A binder for a surface made of helices and loops faces a mixed chemical problem: it must cover hydrocarbon while compensating the charged and polar groups that it takes out of water. The target here was a MarR family transcriptional regulator from Bacteroidales, possibly a single domain of it, and the binder was a nanobody. Every structure and outcome below reflects a computed view of the interface, and none was measured in a laboratory.

Target sequence: MKFLCALRDLQRAMVLYENSFLNAYGISLNEGMLLCCLSDKQLKATELAESIELTCSNCSKVIKLAEDKGYIARKIGKEDKRQMLFTLTESGKQKIVEIETNTIALPEVLQDYIKCYENKPNLN

Starting nanobody: QVQLQESGGGLVQAGGSLRLSCAASGTTVSSNPMGWYRQAPGKEREFVATIYRVGITDYADSVKGRFTISRDNAKNTVYLQMNSLKPEDTAVYYCAVIGRYLGGGPPPPAYWGQGTQVTVSS

Modelled complex:
């Protein structure tokens, strides 16, 4: 019984954090993850879906939300491909800085996990 | 296991230039905001500059226009180019990794280097 209660506590804490994230930044956690993936690179839609572990359909919805808000833009791939790549706009870069400089409180039950996760040798 | 090693400090005349380097291990300089701080004798450590993950930079008012923070991801190194140095810039300069602040608000530095002395003579 304690095991299931612990799982429920984590699940509730994650829901609370996602709601706080949306309220604070005006974007969903998935949108935030999308912007994070584009912080140092340009990616096509399939690479974004893989990186944030969404189906192509769900990722397309997240892409549309971020694009409609002006945080990402499409551009034609420059190197070898006639591909559509996504990149951060200046507004998208500022949103990432906002997230990095004005954090929201993490529910206490999640803090130990996040501290351990950040200390893993291969998190770089 | 995060380690930051500063180098490039020294003695320089007012109006001169220095370039500080911060070699990182145990973390990637592009994965977190990186910063430079300085501490003059008898004073608290103060903010100098930050470079964010997306490449946007921010500076203390006292160094704007004179100092430039940059990074080289291939070398896993952060730099501070200091031009038009003044005696007031004399301090130990520290490289820092800006961590995730779990309690909300602006995150403080999580990891510090050992520091490198910069002395500006008049």
């Amino acid at each position: 019984m304690k095991f299931l209660c612990a799982l429920r506590d984590l699940q509730r804490a994650m829901v609370l954090y996602e709601n706080s994230f949306l309220n604070a930044y005006g974007i969903s956690l998935n949108e935030g993850m999308l912007l994070c993936c584009l912080s140092d690179k340009q990616l096509k839609a399939t690479e974004l879906a893989e990186s944030i572990e969404l189906t192509c359909s769900n990722c397309s919805k997240v892409i549309k939300l971020a694009e409609d808000k002006g945080y990402i833009a499409r551009k034609i791939g420059k190197e070898d491909k006639r591909q559509m790549l996504f990149t951060l706009t200046e507004s998208g870069k500022q949103k990432i800085v906002e997230i990095e400089t004005n954090t929201i409180a993490l529910p206490e039950v999640l803090q130990d996990y996040i501290k351990c996760y950040e200390n893993k040798p291969n998190l770089n | 296991q995060v380690q930051l090693q500063e180098s490039g400090g020294g003695l320089v005349q007012a109006g001169g230039s220095l370039r500080l380097s911060c070699a990182a291990s145990g973390t990637t300089v592009s994965s977190n905001p990186m910063g430079w701080y300085r501490q003059a004798p008898g004073k608290e450590r103060e903010f100098v500059a930050t470079i964010y993950r997306v490449g946007i930079t921010d500076y203390a008012d006292s160094v704007k226009g004179r100092f430039t923070i940059s990074r080289d991801n291939a070398k896993n190194t952060v730099y501070l180019q200091m031009n038009s140095l003044k005696p007031e810039d004399t301090a130990v300069y520290y490289c820092a990794v800006i961590g995730r602040y779990l309690g909300g608000g602006p995150p403080p530095p999580a990891y510090w280097g050992q520091g490198t002395q910069v002395t500006v003579s008049s």

Residues were numbered sequentially along each chain, without an antibody numbering scheme. Each step edited the current lead, the best design up to that point, and was compared with it.

The first step was P107N in CDR3, where the proline had rested against target E100, T101 and T103. What P107N did was greatly boost predicted binding, and the variant became the current lead. The asparagine hydrogen-bonded to target T103 and the backbone of E100, paired its own backbone with that of T101, and lay against T101 and N102. Unlike proline, it offered both a backbone NH and a side-chain amide, which probably outweighed two contacts lost elsewhere, from binder Y52 to target T101 and from binder G105 to target T103.

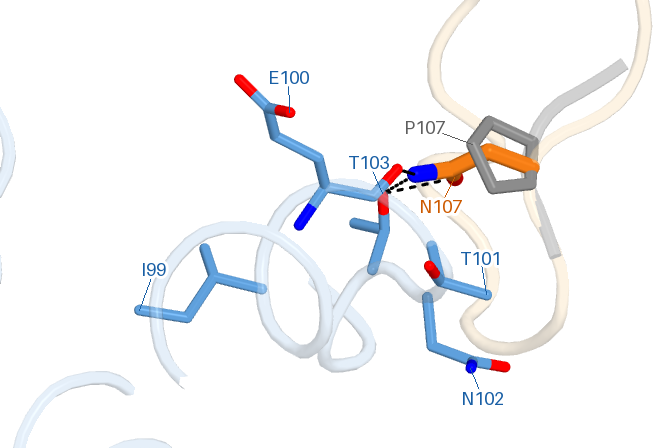
P107N beside target I99 to T103, with the old side chain gray, the new one orange and target residues blue. Only one of the repeated predictions is pictured each time, with dashes for its possible hydrogen bonds; the text follows the consensus of the predictions, so the two can differ.

The second step combined R53Y, V54I, I56S and R100Y. Binder R53 and R100 had formed salt bridges with target E100 and E118, respectively, while V54 had touched target S39, K93 and I96, and I56 had touched K93, Q94 and V97. Carrying these edits, the binder was predicted to bind far worse, and the lead was retained. No reliable pose emerged, so the loss could not be assigned to any one edit.

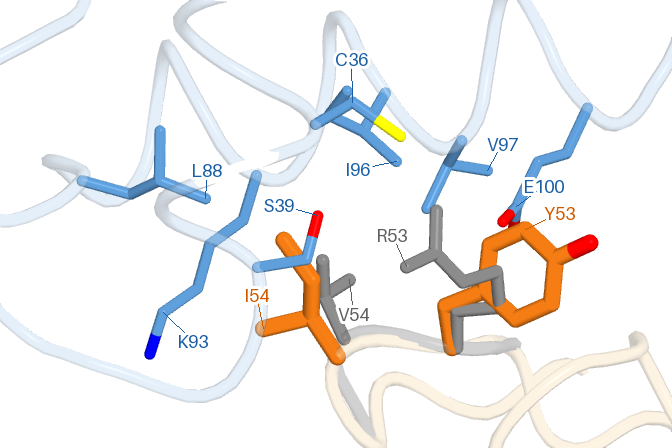
R53Y and V54I overlaid on the lead's pose, near target S39, K93, I96, V97 and E100.

The third step brought T28R, I56H, Y101N and P106A. Binder I56 had lain against target K93, Q94 and V97, whereas T28 had no stable contact, Y101 grazed target T103, and P106 grazed T101 and N102. It seemed from the modelling that this variant bound more strongly, and all four edits were carried forward. H56 kept contact with target K93 and V97 while hydrogen-bonding to E90. The backbone of A106 bonded to target N102, R28 reached N124, and N101 still only grazed T103. The added hydrogen bonds may have helped, although no edit was isolated.

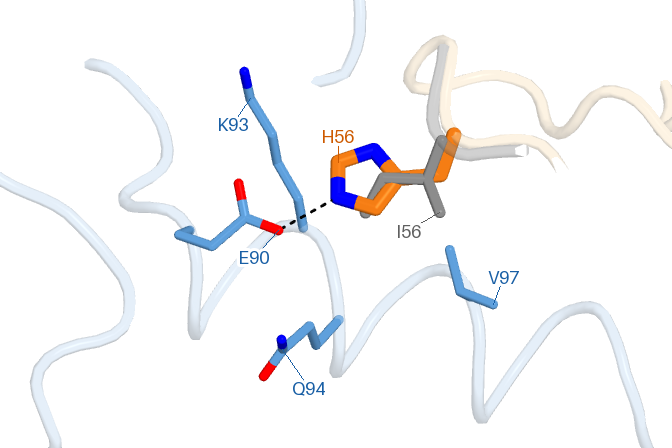
I56H among target E90, K93, Q94 and V97.

The fourth step joined Y52F, R53P, R100F and Y111M. Binder Y52 had touched target V97, R53 had paired with E100, R100 by now hydrogen-bonded to T103 and the backbone of I99, and Y111 had no consistent partner. The modelled interaction lost much of its strength, and the edits were discarded. The complex could not be placed with confidence. Lost hydrogen bonds and a proline constraining CDR2 were both plausible causes.

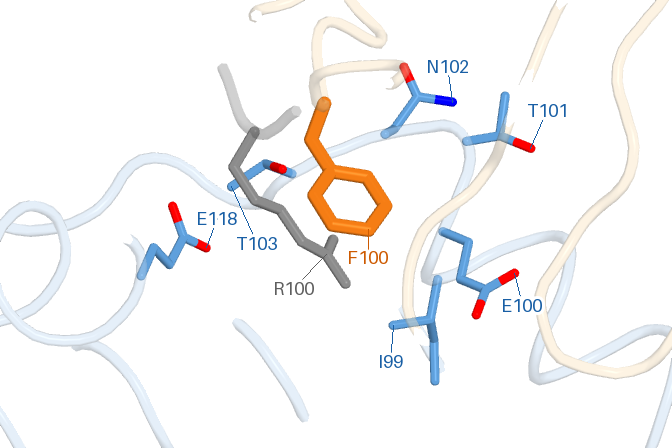
R100F superimposed on the lead's pose, near target I99 to T103 and E118.

The fifth step comprised R28T, H56V, N101Y and N107P. The outgoing residues had contacted target N124 (R28), E90, K93 and V97 (H56), T103 marginally (N101), and E100 to T103 (N107). What these edits did was sharply reduce predicted binding, leaving the lead in place. No dependable pose remained. Restoring proline at 107 undid the first step and was a likely contributor, though the other edits could also have mattered.

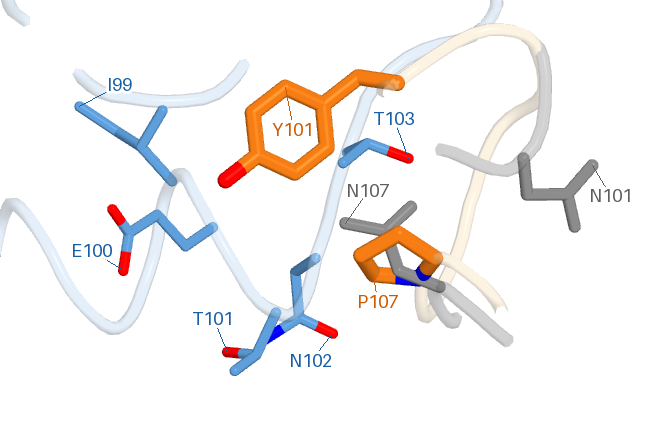
N107P and N101Y beside target I99 to T103.

The sixth step was G26R in CDR1, where the glycine had only brushed target N122. Carrying G26R, the binder was expected to bind much like the current lead, and the edit was not kept. The arginine found no lasting partner, which suggested that its charge went unused.

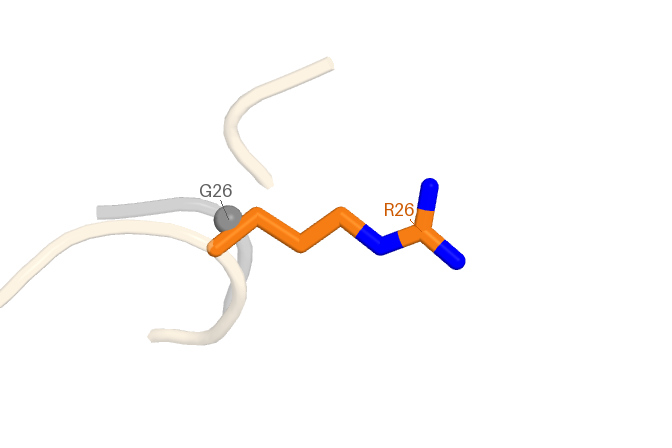
G26R, with no target residue close enough to be drawn.

The seventh step was V54P in CDR2, where the valine had nestled against target S39, K93 and I96. The variant appeared in the prediction to bind far less strongly and was set aside. It gave no trustworthy pose. Proline may have distorted the loop or fitted this partly nonpolar patch less well than a branched side chain.

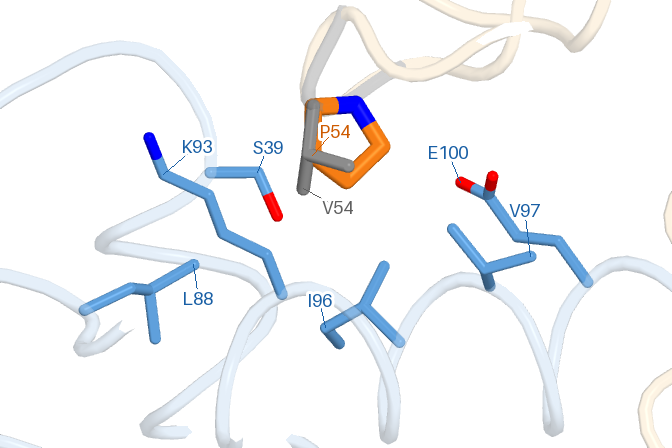
V54P overlaid on the lead's pose, near target S39, K93 and I96.

The eighth step was T27Y, at a CDR1 position without stable target contact. The computed interaction kept about the same strength, and the lead stood. The tyrosine also failed to engage the target, so this side of CDR1 probably contributed little.

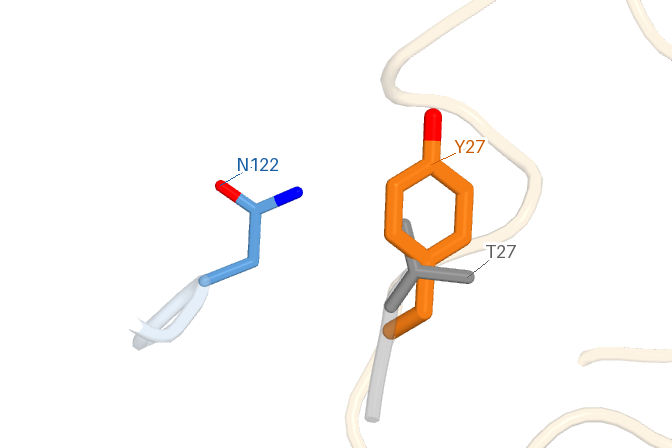
T27Y near target N122.

The ninth step was G104I in CDR3, where the glycine had skimmed target T103, I104 and A105. What G104I did was greatly weaken predicted binding, so the glycine stayed. No well-defined complex was obtained. The light contacts did not explain so large a loss, but the loop may have needed glycine's small size or backbone freedom.

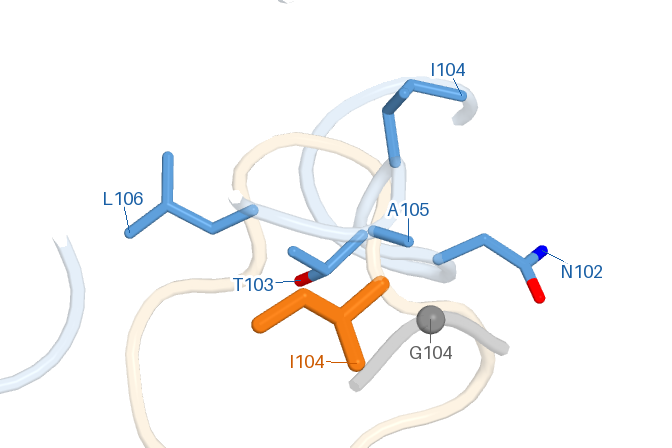
G104I placed on the lead's pose, beside target N102 to L106.

The tenth step, G104D, put an acid in place of the same lightly contacting glycine. Carrying G104D, the binder was predicted to bind far worse, and this edit was also dropped. The pose was again uncertain. The similar results for nonpolar and charged replacements pointed to space or backbone geometry as the constraint.

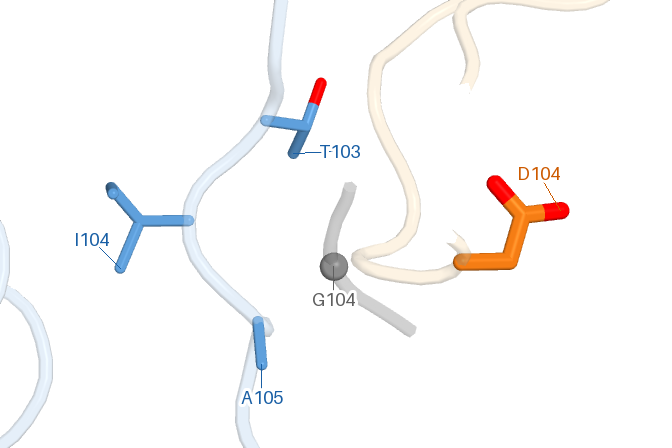
G104D placed on the lead's pose, beside target T103, I104 and A105.

The eleventh step was G105S, at a glycine that had shared a main-chain hydrogen bond with target T103. It seemed from the computation that the variant bound far less strongly, and the lead was unchanged. No settled pose was found. Serine can form the same bond in principle, so even a small side chain may have crowded the contact or disfavored the loop's conformation.

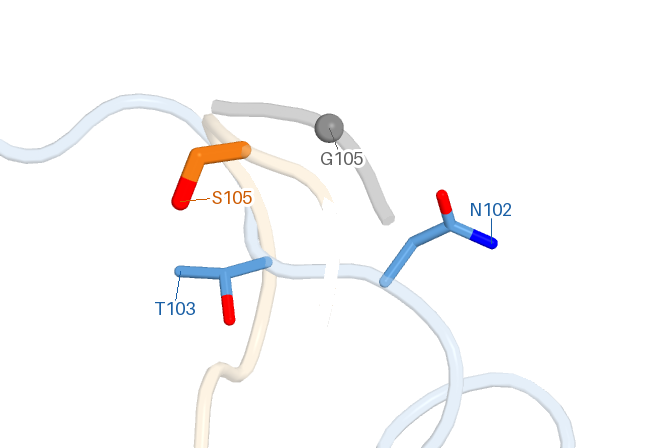
G105S overlaid on the lead's pose, next to target N102 and T103.

The twelfth step was R53S in CDR2. The arginine had engaged target E100 through packing, a salt bridge and a backbone hydrogen bond. The modelled interaction gained strength, and the variant became the current lead. Serine kept the backbone bond and made a side-chain hydrogen bond to E100. A short hydroxyl may have satisfied the carboxylate at less cost than immobilizing a long, flexible arginine.

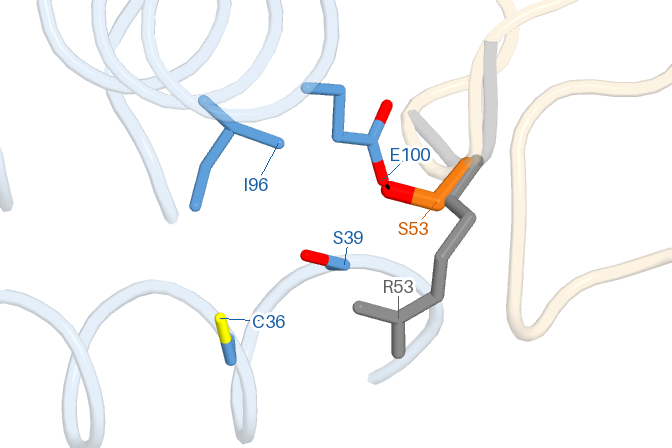
R53S near target C36, S39, I96 and E100.

The thirteenth step combined S53R, H56E, G103I and G104P. Binder S53 had bonded to target E100, and H56 had bonded to E90 while touching K93 and V97. Binder G103 had grazed target A105 and Q111, and G104 had grazed T103 to A105. What these edits did was greatly reduce predicted binding, and none was kept. Without a credible pose, the causes remained unresolved, but candidates included the loss of G104 and an acid placed near target E90.

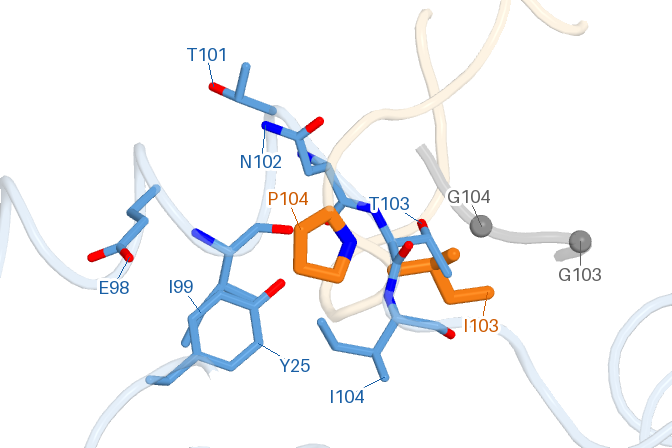
G104P and G103I superimposed on the lead's pose, near target I99 and T101 to I104.

The fourteenth step was L102R in CDR3. The leucine had lain against target Q111, I114 and K115, with its backbone bonded to that of L106. Carrying L102R, the binder was predicted to bind worse, and the leucine stayed. Arginine preserved the backbone bond and the K115 contact and formed a salt bridge with target E118, but lost Q111 and I114. The ion pair apparently did not repay the lost packing.

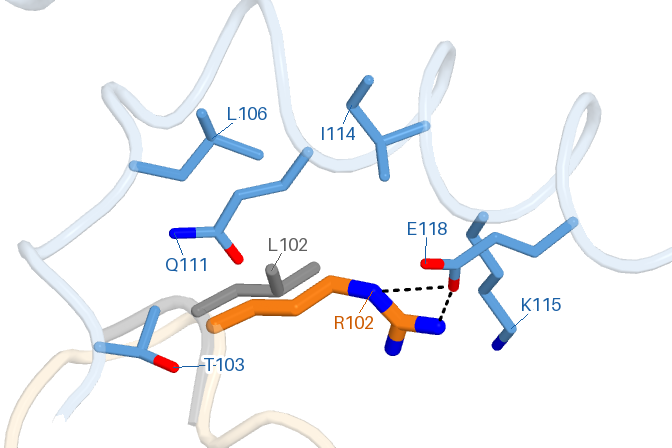
L102R among target L106, Q111, I114, K115 and E118.

The fifteenth step, L102N, replaced the same leucine, with its helix contacts and backbone bond, by a small amide. The variant appeared in the modelling to bind far less strongly and was not adopted. Asparagine touched only target Q111 and lost the bond to L106, while binder R100 lost its bonds to target I99 and T103. Hydrocarbon at this position probably anchored the loop, a role that arginine's long stem could partly fill.

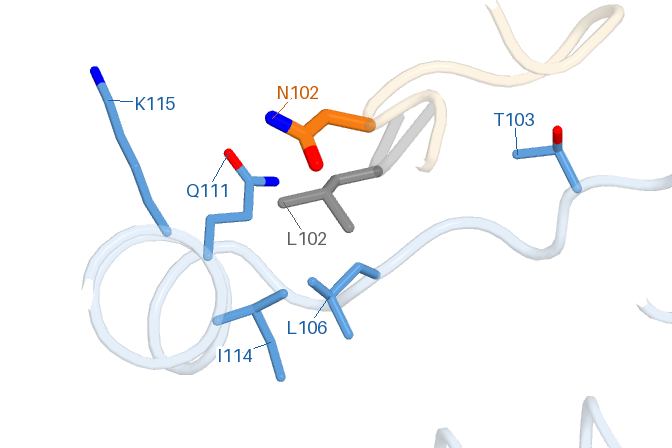
L102N among target L106, Q111, I114 and K115.

The best design overall came from the twelfth step and carried T28R, R53S, I56H, Y101N, P106A and P107N. It had a confidently modelled interface and was predicted to bind far better than the starting nanobody.

Final nanobody: QVQLQESGGGLVQAGGSLRLSCAASGTRVSSNPMGWYRQAPGKEREFVATIYSVGHTDYADSVKGRFTISRDNAKNTVYLQMNSLKPEDTAVYYCAVIGRNLGGGANPPAYWGQGTQVTVSS

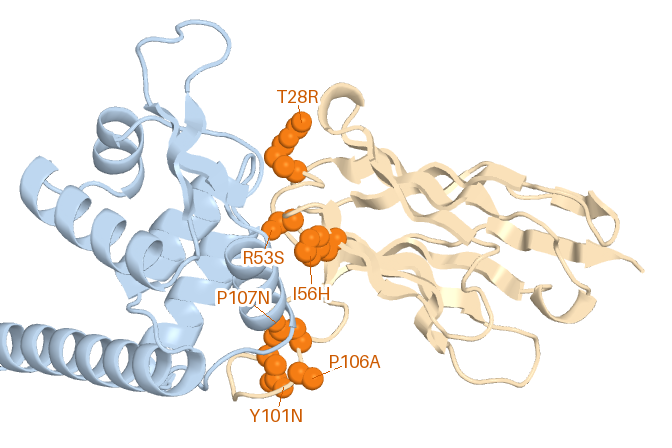
The final complex, with the target pale blue, the binder pale orange and side chains that differ from the start as orange spheres.

Taken together, the predictions favored a CDR3 that hydrogen-bonded along target I99 to L106, largely through backbone groups. Asparagine at binder position 107 gave the clearest gain, glycines at 104 and 105 appeared to preserve the fit, and leucine at 102 covered target Q111, I114 and K115. Binder R100 and A106 added hydrogen bonds, although neither was tested alone. In CDR2, the predictions favored a small hydroxyl at 53 facing target E100 and valine at 54 against S39, K93 and I96, while the lead's Y52 and H56 covered V97 and H56 bonded to E90. They argued against proline at binder positions 54 and 107, side chains at 104 or 105, and polar replacements at 102, and showed no benefit from larger residues at 26 or 27. On this surface, short hydrogen-bonding groups and well-fitted hydrocarbon were predicted to serve better than the salt bridges tried in their place.